User: An arginine on my target, a lipoprotein from Actinoplanes, draws together a glutamate, a glutamine and a tryptophan from my 63-residue minibinder.

Target: MLVTALAVAGCDGGKDDVETKTIDDAKAVVQARAESVAGQLGGVLTRPSLLDAPCTGRRGESGGDGVYFIQGGYQVALPAAEHVATAARVRDEWKAAGWTITDNRTIGTTAILAATTPDEFKVHLESTVQGSALALLVYSPCYGSPSGGNHAAWQ

Starting binder: MKRITATLSRADIEEIVRAFERDGAPPGWVVQEGDVWALYFHDNPNADPTDRDDRHVLVLTPA

Here is the predicted structure of the unmutated complex.
Amino acid sequence: MLVTALAVAGCDGGKDDVETKTIDDAKAVVQARAESVAGQLGGVLTRPSLLDAPCTGRRGESGGDGVYFIQGGYQVALPAAEHVATAARVRDEWKAAGWTITDNRTIGTTAILAATTPDEFKVHLESTVQGSALALLVYSPCYGSPSGGNHAAWQ
Amino acid sequence: MKRITATLSRADIEEIVRAFERDGAPPGWVVQEGDVWALYFHDNPNADPTDRDDRHVLVLTPA
Repeated sequence: MLVTALAVAGCDGGKDDVETKTIDDAKAVVQARAESVAGQLGGVLTRPSLLDAPCTGRRGESGGDGVYFIQGGYQVALPAAEHVATAARVRDEWKAAGWTITDNRTIGTTAILAATTPDEFKVHLESTVQGSALALLVYSPCYGSPSGGNHAAWQ
Repeated sequence: MKRITATLSRADIEEIVRAFERDGAPPGWVVQEGDVWALYFHDNPNADPTDRDDRHVLVLTPA
């Protein structure tokens, strides 16, 4: 009987609390987060790239029409010799801010640092190919568009 | 992350970067360091876009 009730959980759809935000507002929030990280690095953002993309699962699952995230991509100039030490300092600042570190590696002079924020942003830093900058990526949580897809109002 | 490197004319690089920025899906981004370009992308649109192991980089260096 309870096993059947657990199987019923699959019938509940399960996507009812995605925050609604316009794409423009979501992009502004991602940009602001990226500017804060650039300040931690002691630099400024260059070559901004703000793109929305559908939230989808690994097995082809869809969050539904109008469910999206923002990817912000940037570079922040920093001499190659400073990458590893800067990543270690910023990692500790992120930990102190309550972020969960999800990747922290050094491969030669290449620094890799990633974290998830308490409000479910993902933030990645990585040395650029030529080592003149850190590449910065900021991923928003999933949002629902105000003009929404057919599945946003699951009732 | 997987890396592919190509040496091309500047005109070919500009065309590739322009097409990449116009047609990039799933989300991709571009890093420029002097005259060297790095185009980051995912080859599986259903993979987790935040997973570094699913990310590729195409490095374009002028001839």

Advisor: That is target Arg47. All structures and outcomes here come from comparing computed models, not from measurement. Each variant is judged against the parent, the best design so far.

User: Binder Pro27, in a loop, grazes target Gln71, and strand residue Ala38 grazes Val129. Do P27V and A38L help or harm?

Advisor: They harm predicted binding greatly. Val27 meets target Phe69 and Gln71, and Leu38 meets Thr128 and Val129, but binder Val31 leaves Thr128. The new side chains may crowd the interface.

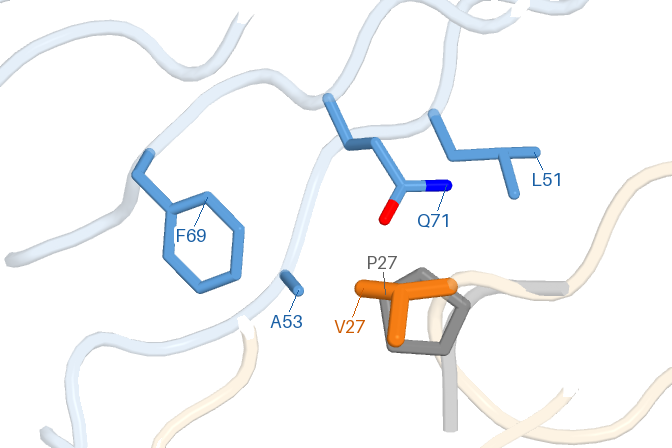
P27V appears beside Phe69 and Gln71, with the old side chain gray, the new orange and target residues blue. Dashes in these pictures mark polar contacts in a single prediction; some don't hold up in repeat predictions, and the text doesn't count them.

User: Is P27G with V31E neutral? Binder Val31, on strand 2, rests against target Gln75 and Thr128.

Advisor: No, it is predicted to be beneficial, and becomes the parent. Glu31 hydrogen-bonds to target Val129's backbone, while the Gly27 and Gly28 backbones bond to Gln71. Either loop flexibility or the glutamate's bond could be responsible.

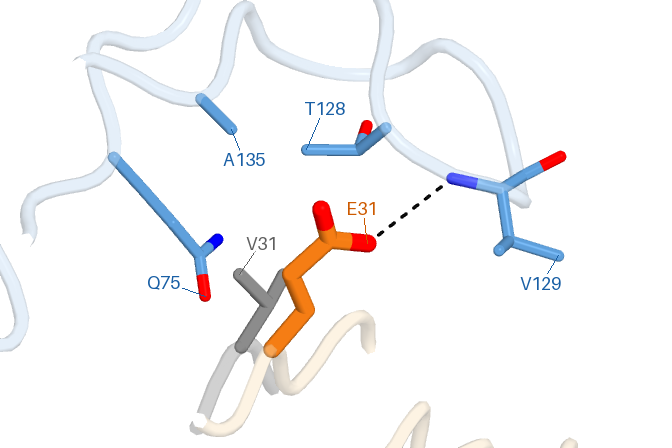
V31E is shown with target Gln75, Thr128 and Val129.

User: Binder Gln32 hydrogen-bonds to target Arg47 and Gln75, and loop residue Thr50 to Lys122. With only Q32L and T50S, does binding stay the same?

Advisor: No, predicted binding drops sharply. No reliable pose emerges, so lost hydrogen bonding is only a possible cause.

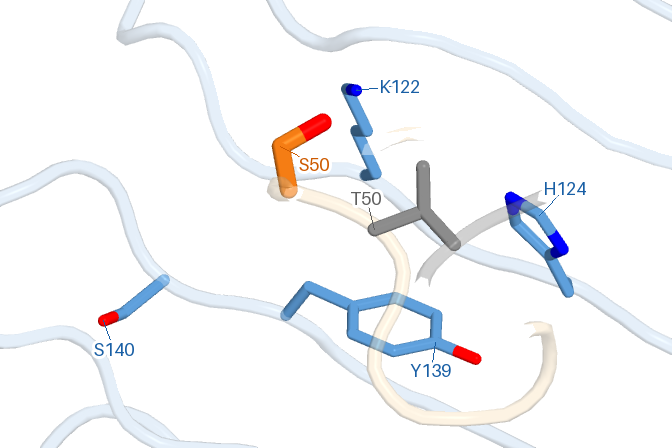
T50S is overlaid on the parent's pose near target Lys122 and Tyr139.

User: Are E31W and W37Q a gain or a loss? Binder Glu31 holds target Thr128 and Val129; Trp37 lies against Arg47.

Advisor: A large predicted loss. Trp31 shifts to target Gln75, Gln37 makes no lasting contact, and binder Glu21 loses its Arg47 salt bridge. Both patches probably suffer.

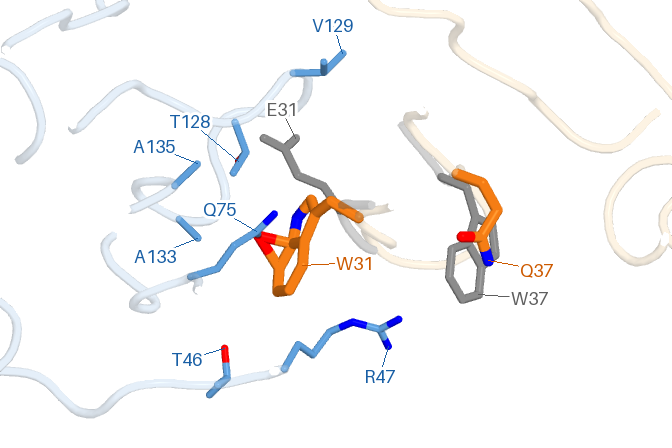
E31W and W37Q appear with target Arg47, Gln75 and Val129.

User: Binder Glu33 hydrogen-bonds along the target's Thr128–Ser132 loop, and Arg55, on strand 4, to Tyr139. Do E33H and R55Q help or harm?

Advisor: They harm modelled binding severely, leaving the pose uncertain. Histidine probably cannot replace a carboxylate that accepts bonds from backbone amides and hydroxyls, though R55Q may contribute.

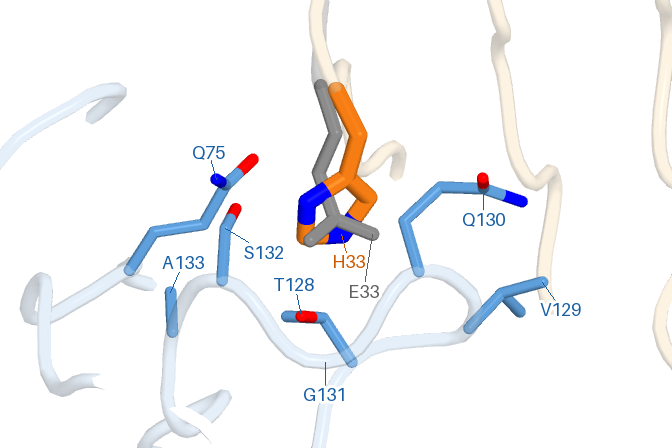
E33H is overlaid on the parent's pose beside target Thr128–Ser132.

User: Are R3A and R52H neutral? Binder Arg3 skims target Val129; loop residue Arg52 touches Ile112 and pairs with Glu126, near positively charged Arg105.

Advisor: No, they are predicted to be very detrimental. Ala3 is out of contact, while His52 keeps target Ile112 and hydrogen-bonds to Glu126. These modest changes don't explain the drop.

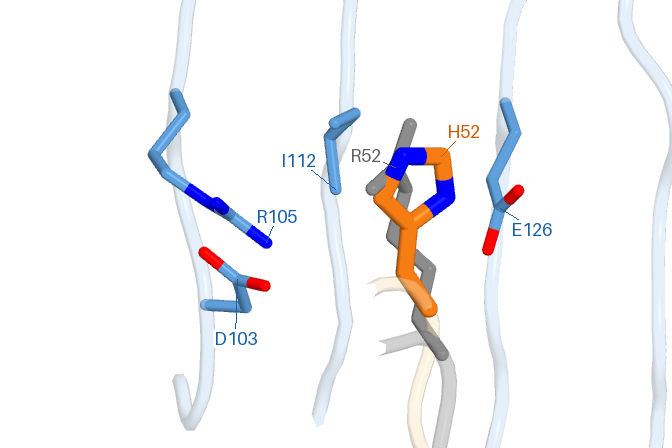
R52H is shown among target Arg105, Ile112 and Glu126.

User: In a binder loop, Gly24 has no stable partner and Ala25 brushes target Leu51. Would G24R and A25R leave binding unchanged?

Advisor: No, predicted binding increases, and both edits carry forward. Arg24 hydrogen-bonds to target Ser49 and the Leu50 backbone; Arg25 still only brushes Leu51. Arginine's reach plausibly extends the interface, though neither edit is isolated.

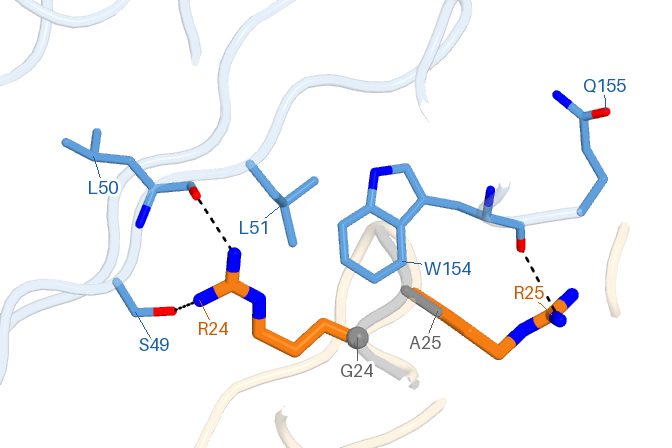
G24R and A25R appear near target Ser49, Leu50 and Leu51.

User: Binder Gln32 lies against target Arg47, and Glu33 grips the Thr128 loop. Is Q32W with E33I a gain or a loss?

Advisor: A heavy loss, as modelled. Trp32 keeps target Arg47, and Ile33 touches Gln75, Thr128 and Gln130 without hydrogen bonding, likely leaving the loop's donors unsatisfied.

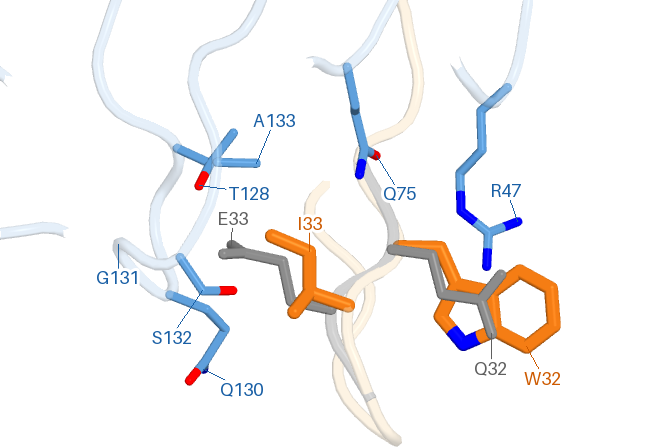
Q32W and E33I appear with target Arg47, Thr128 and Gln130.

User: Binder Asp12, in the helix, and Asp54, in a loop, lack regular target contacts. Do D12E and D54A help or harm?

Advisor: Neither, really, by prediction. Their replacements also stay clear of the target, which probably explains it.

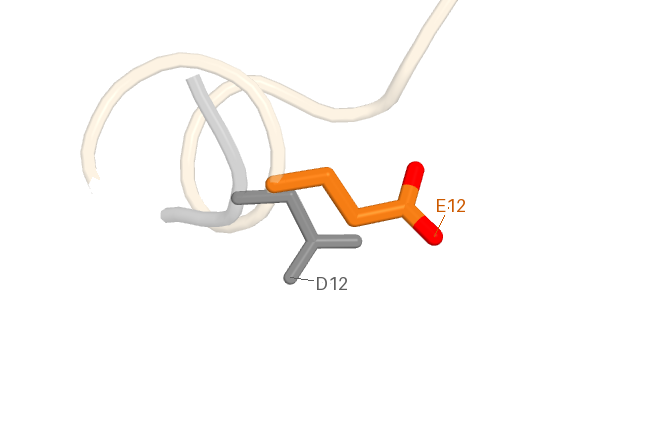
D12E is shown with no target residue nearby.

User: Are E33K and R55W neutral? They replace the binder's partners for the target's Thr128 loop and Tyr139.

Advisor: No, they are computed to be strongly detrimental, with no dependable pose. Lysine would face the loop's donors with another donor, although tryptophan may share the blame.

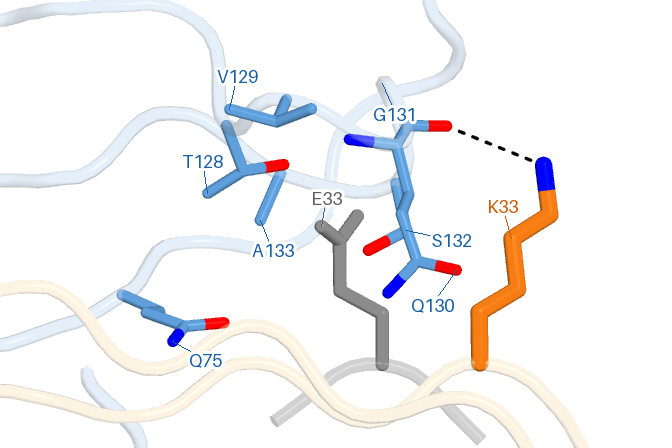
E33K is shown beside target Thr128–Ser132.

User: Binder Arg52 pairs with target Glu126, while His56 has no partner. With R52P and H56Q, does binding stay the same?

Advisor: Yes, predicted binding is about level, so the parent stays. Pro52 only grazes the target, but binder Arg55 trades Tyr139 for a Glu126 salt bridge, perhaps compensating.

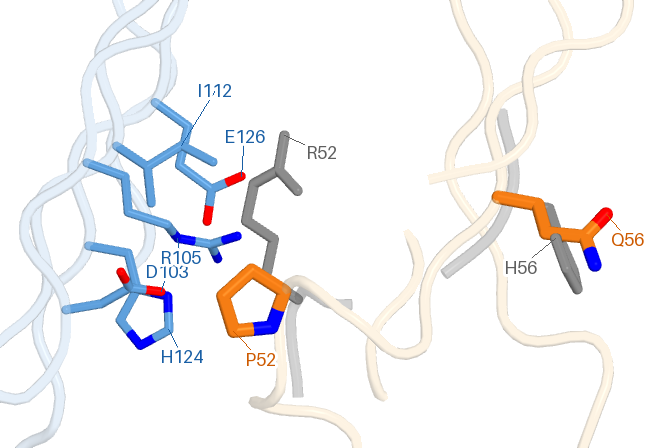
R52P and H56Q appear with target Arg105, His124 and Glu126.

User: Binder Val30 and Trp37 both lightly touch target Arg47 in this parent. Are V30I and W37Y a gain or a loss?

Advisor: A wash, as predicted. Ile30 remains marginal, Tyr37 loses contact, and binder Glu21's salt bridge goes, suggesting that bridge is dispensable.

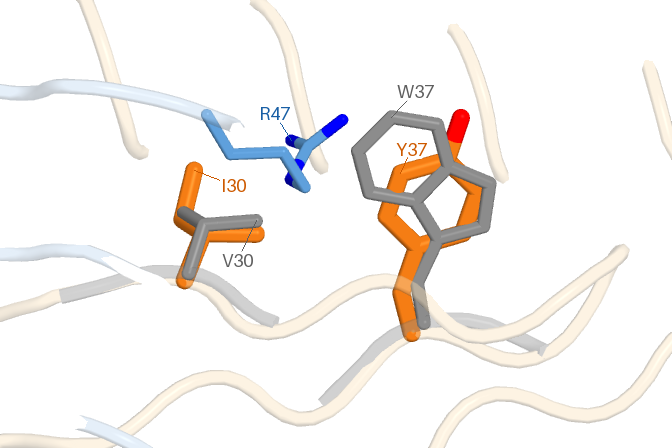
V30I and W37Y are shown with target Arg47.

User: Binder Trp29 covers target Leu137, and Thr50 touches Lys122 and Tyr139. Do W29L and T50V help or harm?

Advisor: They harm predicted binding. Leu29 contacts target Gly73 and Leu137; Val50 keeps its neighbours but has no hydroxyl for Lys122. Losing the ring or the hydroxyl could matter.

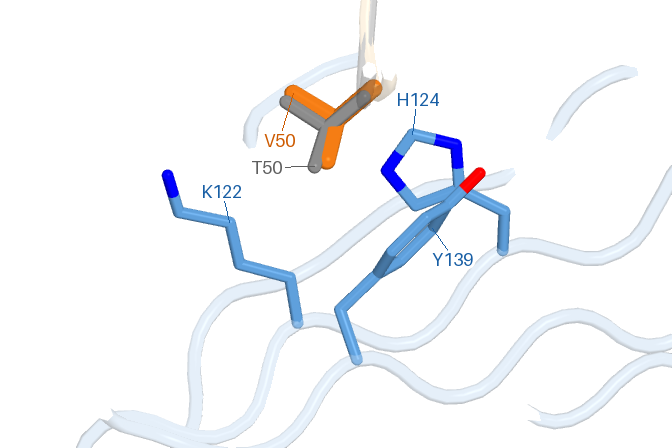
T50V appears beside target Lys122, His124 and Tyr139.

User: Is E31W with R52F neutral? Binder Glu31 bonds to target Val129, and Arg52 to Glu126.

Advisor: No, predicted binding is far weaker. Trp31 lies across target Gly73–Gln75, Ala135 and Leu137, and Phe52 across Ala114, His124, Leu137 and Tyr139. Added packing apparently cannot make up for the disturbed polar contacts.

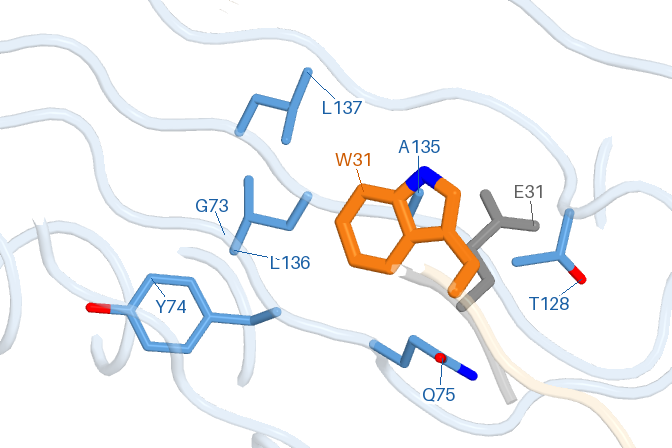
E31W is shown among target Gln75, Ala135 and Leu137.

User: Binder Gly27 bonds to target Gln71, and Glu33 to the Thr128 loop. Would G27W and E33D leave binding unchanged?

Advisor: No, it is expected to fall steeply. Trp27 loses target Gln71; the shorter Asp33 keeps most loop bonds but misses Val129's backbone. Bulk or reduced reach could be responsible.

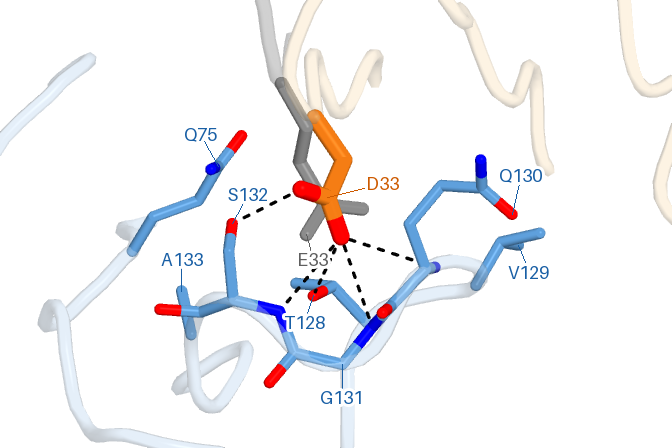
E33D appears beside target Thr128–Ser132.

User: On binder strand 3, Val36 touches target Gln130 and Ala38 touches Val129. Are V36K and A38S a gain or a loss?

Advisor: Seemingly neither, in the prediction. Both contacts persist, suggesting tolerance for polar residues. Binder Thr50 loses its hydrogen bond to target Lys122 without evident cost.

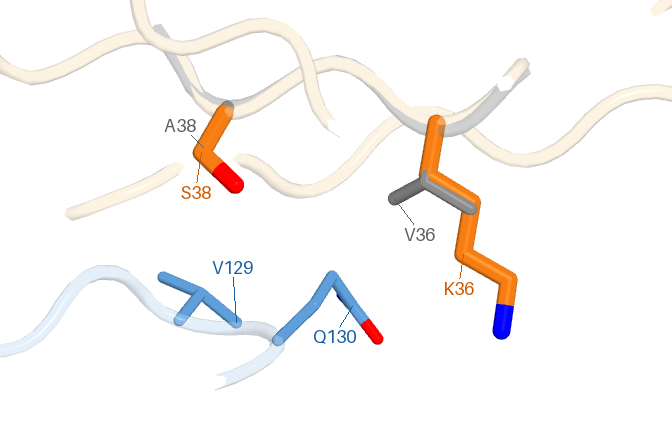
V36K and A38S are shown with target Val129 and Gln130.

User: Binder Pro26 sits against target Ala53, and Val57 skims Val129. Do P26R and V57H help or harm?

Advisor: They harm computed binding. Arg26 adds hydrogen bonds to target Thr56 and the Pro54 backbone, but binder His57 and Ala38 lose Val129, and Thr50 its Lys122 bond. Together, those losses may outweigh the additions.

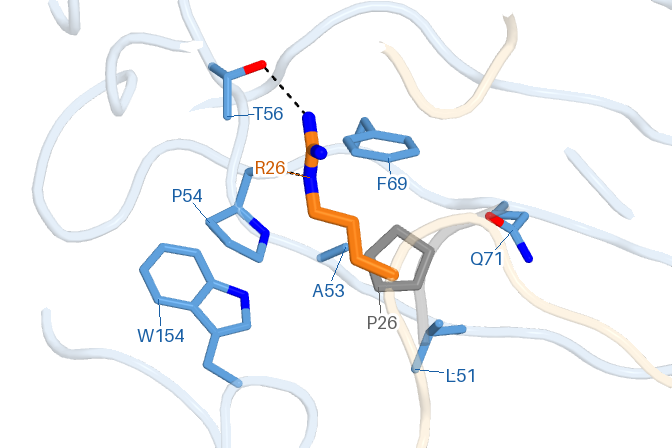
P26R appears near target Ala53, Pro54 and Thr56.

User: Are P26A and R52K neutral, given that binder Pro26 meets target Ala53 and Arg52 pairs with Glu126?

Advisor: Yes, roughly neutral as predicted. Ala26 touches target Phe69, Lys52 pairs with Asp103, and binder Arg55 takes over Glu126. The salt bridges seem able to rearrange.

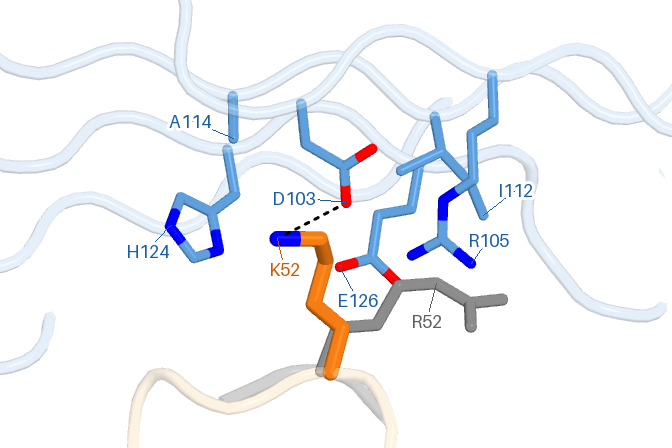
R52K is shown among target Asp103, Ile112 and Glu126.

User: Which design is best overall, and what does this target want?

Advisor: The best predicted binder carries P27G, V31E, G24R and A25R: MKRITATLSRADIEEIVRAFERDRRPGGWVEQEGDVWALYFHDNPNADPTDRDDRHVLVLTPA

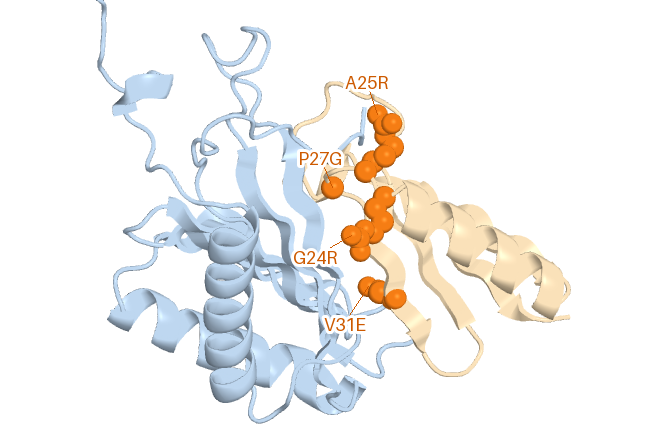
The final complex shows the target pale blue, the binder pale orange and changed side chains as orange spheres.

The predictions favor glutamates at binder positions 31 and 33, accepting hydrogen bonds from the target's Thr128–Ser132 loop; every variant replacing either fares far worse. They also favor glycine at 27 beside target Gln71 and a long donor at 24 reaching Ser49, with binder Trp29, Gln32 and Thr50 retained against target Leu137, Arg47 and Lys122. Because the edits come in pairs, each preference is an inference.

Binder positions 12, 30, 36, 54 and 56 accept the substitutions tried, and 52 accepts lysine or proline. The predictions argue against bulk at 27 or 38, tryptophan at 31, and giving up hydrogen bonds to the target loop for more hydrophobic contact.